The target was a type II toxin-antitoxin system HicB family antitoxin from Acinetobacter.

Target sequence: MSNFIIVAKQSGIEVYYGTRHDKQTILGSLPEWLASLSDGDCLYTEKRAKSLVLLLQSHYQNSDQITDISIQEI

Starting nanobody (VHH) binder, numbered sequentially along the chain: EVKLVESGGGLVQPGGSLRLSCAASGFTSSDYVMGWYRQTPGKQRDLVADIADERYILYGDSVKGRFTISRDNTKNTVYLQMNSLKPEDTAVYYCARLTLRGNRRYIYWGQGTQVTVSS

A model of the two together, with the target as the first chain:
């Protein structure tokens, strides 16, 4: 059941982690921070969302551009 | 109880290779990340690599292209293959298990294994 999203702030603006619609058929496409949930596939299972948030928090732990990385159930 | 047992550290010449292993036990949940961190005296522990599953891997910038993290699903073991080692890679390397409580990251640490890269 894929009803979780990953949310952060990019310079104070809410952004969402997902795979852009125009890249979903490209093998090896990585998610990116999107301005809107409608810009891509941003839905994850709970397990995957938790794992990705852990990776992202490690990656951005010293960043002032991407902050407040969290999961949200919708 | 969570238990992390590291092995594979040692002394190696520059340009050499080492393979670290971390056997994990006491886990019942599949919603976790395993990884490797390293620490030199007087500094905080730095990310070397994190792995959630075979498709989601994160490397520290200084090790990209030289180190490879992998996971053996049948042995509950995480490996760090370290190639083209440099003196700057000298550190204590820690296996880690990362969990999320609410939206806060928590880390379980192994005991550490020394890697020394010197002529």

All structures and outcomes here came from computational prediction rather than measurement, and real binding may differ.

Trial 1 paired the swaps Y32A in CDR1 and N103S in CDR3, and gave a predicted loss against the starting design, which served as the reference. The binder's N103 had rested against target S70 and hydrogen bonded with target Q57 and the I71 backbone, whereas Y32 had only grazed target S51. The variant could not be placed reliably, and neither swap could be blamed alone.

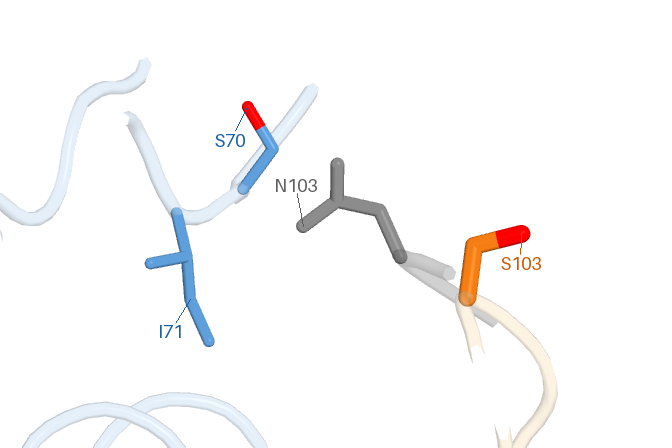
N103S beside target S70 and I71, with the old side chain in gray, the new one in orange and target residues in blue. The close-ups each come from a single predicted structure, whose polar contacts are dashed; only those that persist from model to model count as bonds in the text.

Trial 2 combined S30G in CDR1 with R55Y in CDR2, and the prediction was essentially unchanged. The binder's S30 had brushed target K47, and its R55 had sat near the similarly positive target R48. Neither replacement held a steady contact. Removing a possible repulsion brought no net benefit in this pairing, so the reference stayed.

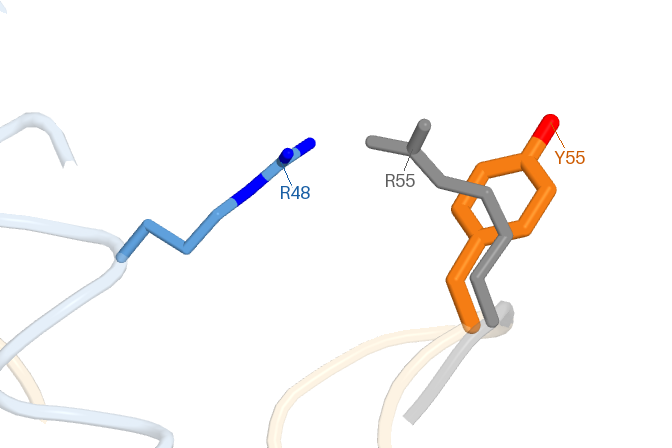
The binder's R55Y swap, shown with target R48.

In trial 3, D31A in CDR1 produced a large predicted loss. The aspartate had lain against target K47 and formed a salt bridge with target K50. With alanine, which is short and uncharged, no dependable complex emerged, suggesting that an acidic group near these lysines helped to position the binder.

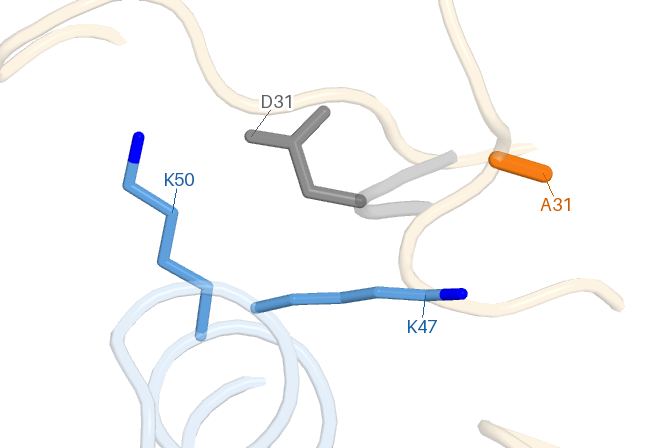
D31A near target K47 and K50, with the variant laid onto the earlier design's pose.

Trial 4 introduced S30K in CDR1 and D50K in CDR2, for a large predicted loss. The binder's D50 had touched target L55 and hydrogen bonded to target S58, while its S30 was peripheral. The variant's placement was uncertain. Lysine's side chain cannot accept a hydrogen bond as aspartate's can, making D50K a plausible cause, although the pair did not isolate it.

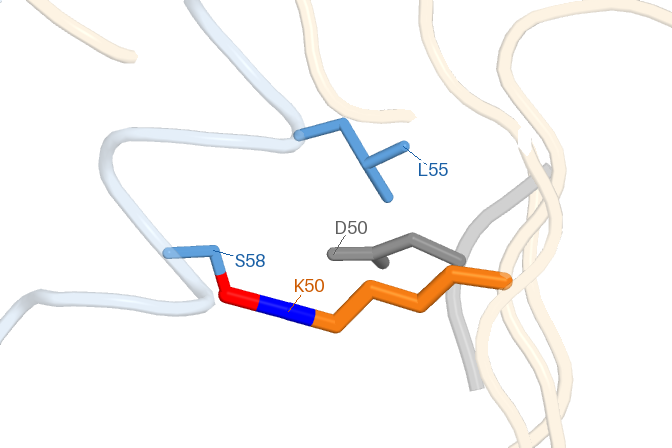
D50K on the binder, alongside target L55 and S58.

Trial 5, R55Q in CDR2 with L98D in CDR3, ended in a predicted loss. Glutamine removed the positive charge near target R48, while aspartate replaced a leucine that had leaned on target L54. No trustworthy pose resulted. Putting a carboxylate against a hydrophobic side chain may have been costly, but the two effects were not separated.

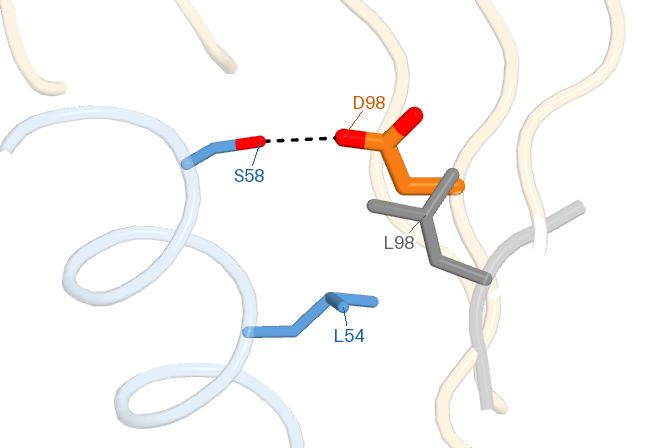
L98D with target residues L54 and S58.

In trial 6, the CDR3 swap L100I brought a large predicted loss. Leucine had nestled against K50, V53 and L54 on the target helix, and the isoleucine variant found no convincing placement. Isoleucine is equally large and also hydrophobic, but branches closer to the backbone, so this site appeared sensitive to shape.

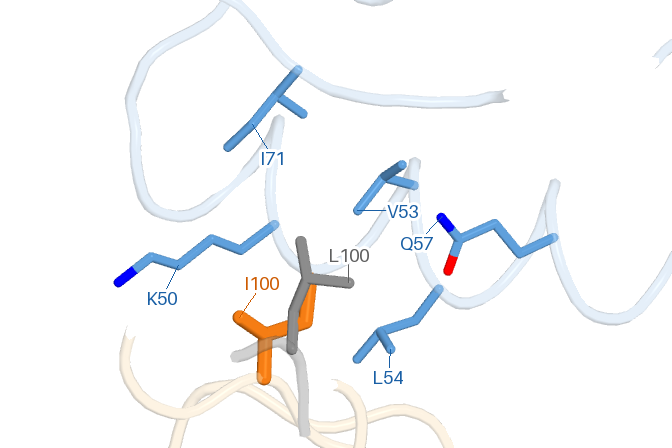
L100I among target K50, V53, L54, Q57 and I71.

In trial 7, the CDR2 swap L58V brought a large predicted gain and became the reference. Valine kept leucine's contacts with target L55 and H59. Elsewhere, the binder's framework L47 reached target S58 and its R105 hydrogen bonded to the backbone of target L54, while the bonds from binder N103 to target Q57 and from R105 to target Q61 disappeared. The shorter hydrophobic side chain may have let the binder settle more comfortably against the helix.

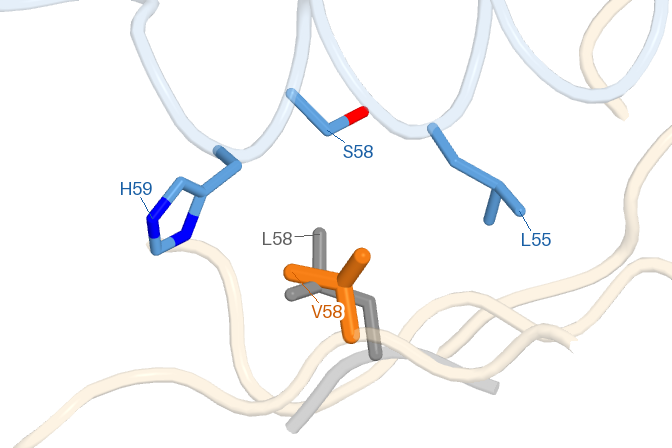
The binder's L58V swap, with target L55, S58 and H59.

Trial 8 placed D53K in CDR2 of this new reference, and the result was a large predicted loss. The aspartate had formed a salt bridge with target R48. Lysine reversed the charge, probably turning attraction into repulsion, and the complex could no longer be modelled with confidence.

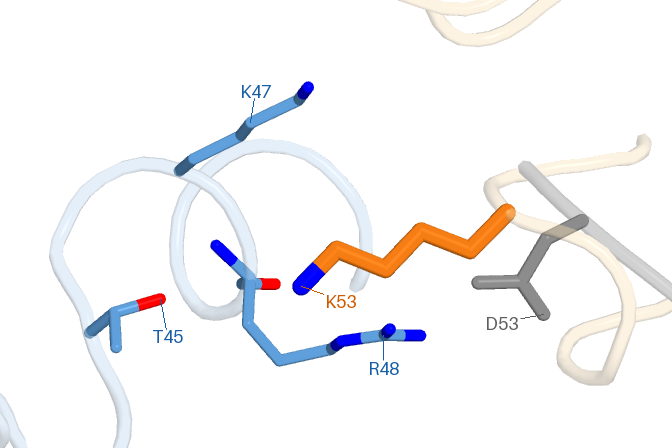
D53K overlaid on the earlier design's pose, near target T45, K47 and R48.

Trial 9 tested D31E, which registered a predicted loss. In the current reference, the binder's D31 lay against target K47, and glutamate did the same. Charge and contact were both preserved, so the contacts did not explain the result; the extra length may have positioned the carboxylate less well.

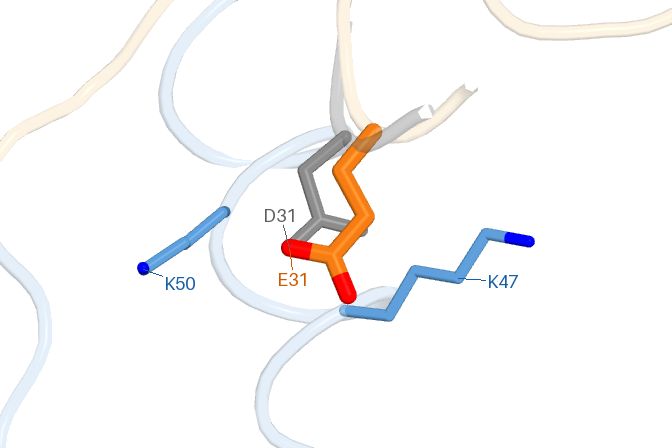
D31E next to target K47 and K50.

With I51R in CDR2, trial 10 showed a large predicted loss. The isoleucine had made only glancing contact with target L55, too little to account for the outcome, and the arginine variant had no reliable pose. This position commonly faces into a nanobody's own fold, so a long, charged residue might have disturbed the support for CDR2.

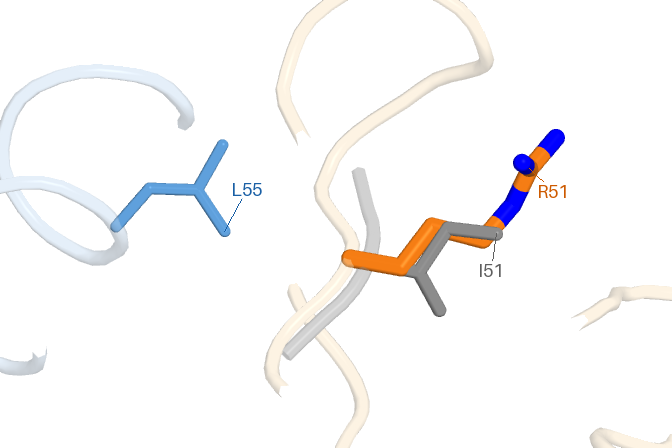
I51R and target L55, with the variant superimposed on the earlier design's pose.

Trial 11 made the swap D31S, at a large predicted loss. Aspartate's contact with target K47 gave way to an uncertain placement of the whole binder. Serine is polar but neutral, and alongside the alanine and glutamate results it suggested that negative charge mattered most here, with aspartate's shorter reach preferred.

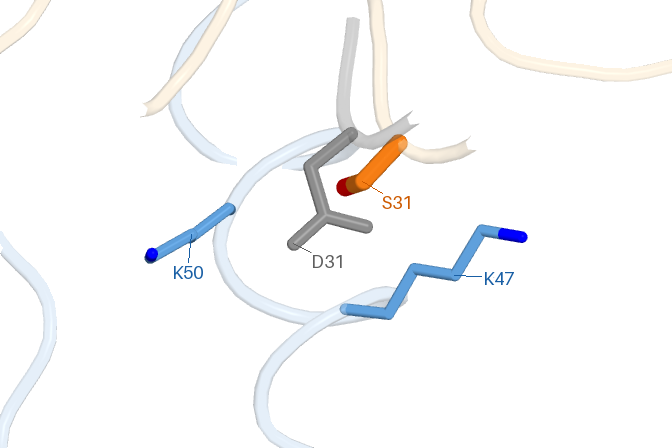
D31S set onto the earlier design's pose, beside target K47 and K50.

For D50N, in trial 12, the outcome was a large predicted loss. Asparagine kept the hydrogen bond to target S58, and the binder's Y56 picked up target L55. However, binder R105 lost its hydrogen bonds to target S58 and the L54 backbone. The negative charge of D50 may have helped hold that arginine in place, a reading also consistent with the D50K variant.

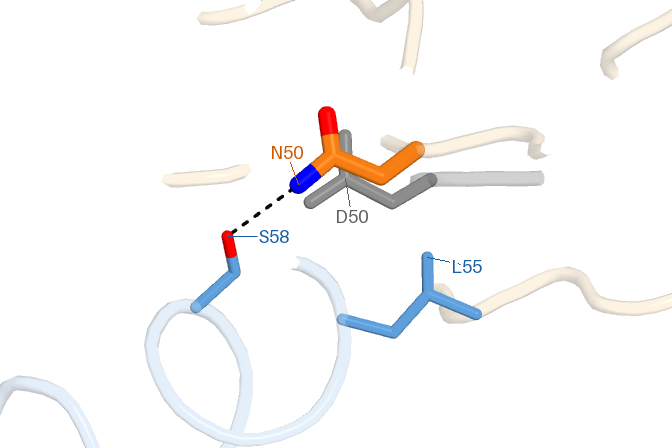
D50N on the binder, with target L55 and S58.

Trial 13 joined S30F to L100Y, and a large predicted loss followed. The binder's S30 had scarcely reached target K47, whereas its L100 had fitted against target K50, V53 and L54. No credible arrangement was found for the variant. A bulky tyrosine could have misfitted the site that had seemed sensitive to isoleucine, though S30F might also have contributed.

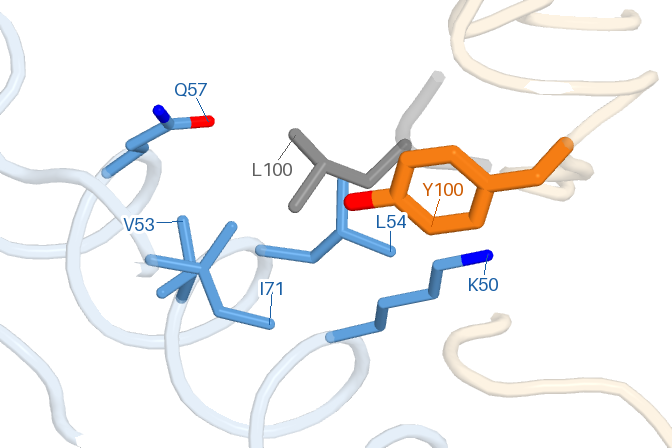
L100Y overlaid on the earlier design's pose, among target K50, V53, L54, Q57 and I71.

Trial 14 tested S29F in CDR1, which yielded a predicted gain and was carried forward with L58V. Neither serine nor phenylalanine touched the target steadily. Elsewhere, binder D31 formed a salt bridge with target K47, binder Y56 met target L55, and binder V58 met target S58. The binder's V33 left target L55, and its framework Y37 lost a hydrogen bond to target S58. The benefit therefore seemed indirect, perhaps arising from a change in the shape of CDR1.

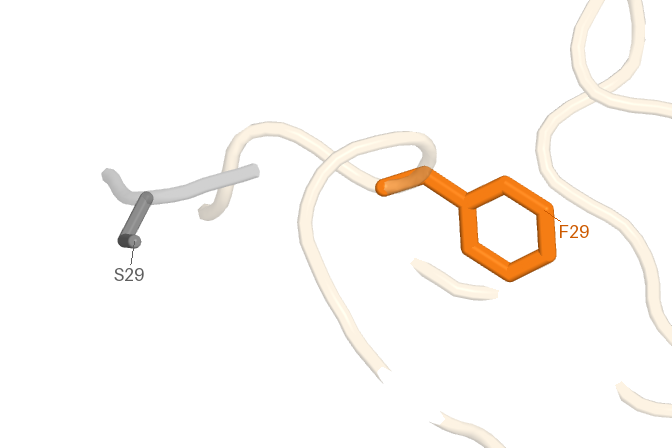
S29F, with the old binder laid onto the new pose and no target residue near enough to draw.

Trial 15 applied V58S to the binder and returned a predicted loss. Valine had contacted target L55, S58 and H59; serine instead hydrogen bonded to the backbone of target L55. Binder V33 regained target L55 as binder Y56 lost it, and R105 came against target Q57. Taken with L58V, this suggested that compact hydrophobic packing suited the position better than a small polar group.

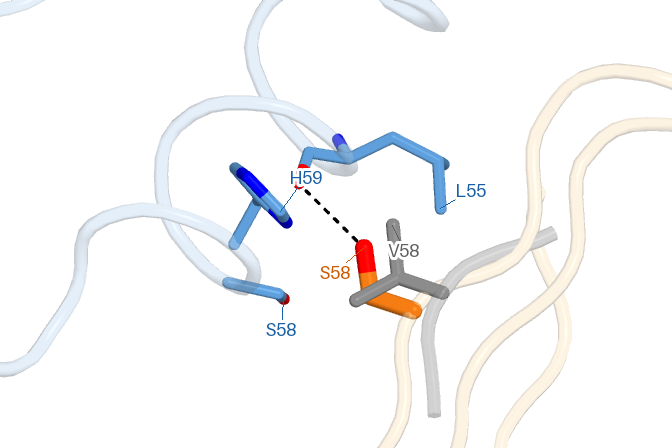
The binder's V58S swap, facing target L55, S58 and H59.

Trial 16 combined G102N and N103L in CDR3, for a predicted gain that made it the reference. Position 102 had no steady target contact before or after. L103 stayed against target S70, gave up asparagine's contacts with target I71 and made a backbone hydrogen bond to target Q57. The binder's Y56 exchanged target L55 for target L30 and P31, and its R105 settled against target L54. The loop may have reseated, but neither swap could be credited alone.

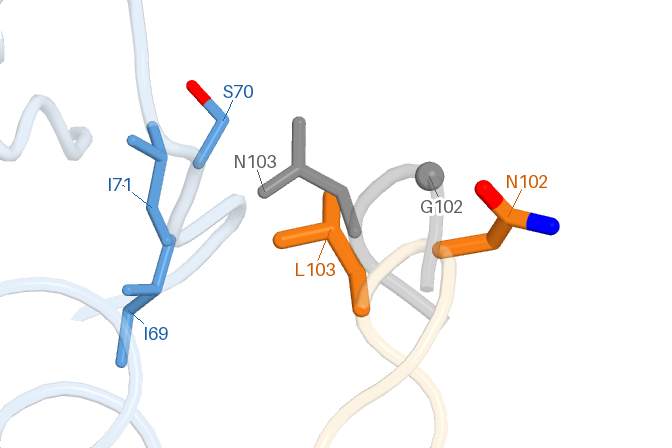
N103L and G102N, with target I69, S70 and I71.

The best design overall was this last reference, which carried S29F, L58V, G102N and N103L. It represented a large predicted gain over the start, and its interface was modelled with confidence.

Final binder sequence: EVKLVESGGGLVQPGGSLRLSCAASGFTFSDYVMGWYRQTPGKQRDLVADIADERYIVYGDSVKGRFTISRDNTKNTVYLQMNSLKPEDTAVYYCARLTLRNLRRYIYWGQGTQVTVSS

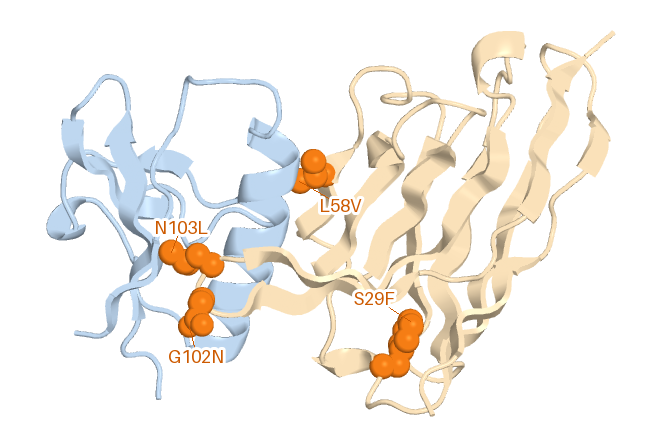
The whole final complex, with the target in pale blue, the binder in pale orange and side chains that differ from the start as orange spheres.

The predictions favored a binder that covered the target helix from K47 to H59 with closely fitting hydrophobic side chains. On the binder, that meant leucine at 100 against target K50, V53 and L54, and a compact valine at 58 against target L55, S58 and H59. Binder V33, A52 and L98 filled out this surface, while the aromatic Y56 reached target L30, P31, R48 and L52.

Around that core, the predictions favored binder aspartates at 31 and 53, opposite target K47 and R48, and at 50, hydrogen bonded to target S58. The binder's R105 supplied hydrogen bonds to target Q57, S58 and the L54 backbone. Phenylalanine at binder position 29 was preferred despite lacking steady contact, and N102 with L103 was preferred as a pair, with the leucine against target S70.

The binder changes to avoid, by these predictions, were neutralizing or reversing the aspartates, lengthening D31, altering the branching of L100, putting serine at 58 and placing arginine at 51. An acid at 98 and a tyrosine at 100 also looked unfavorable, though each was seen only alongside another swap.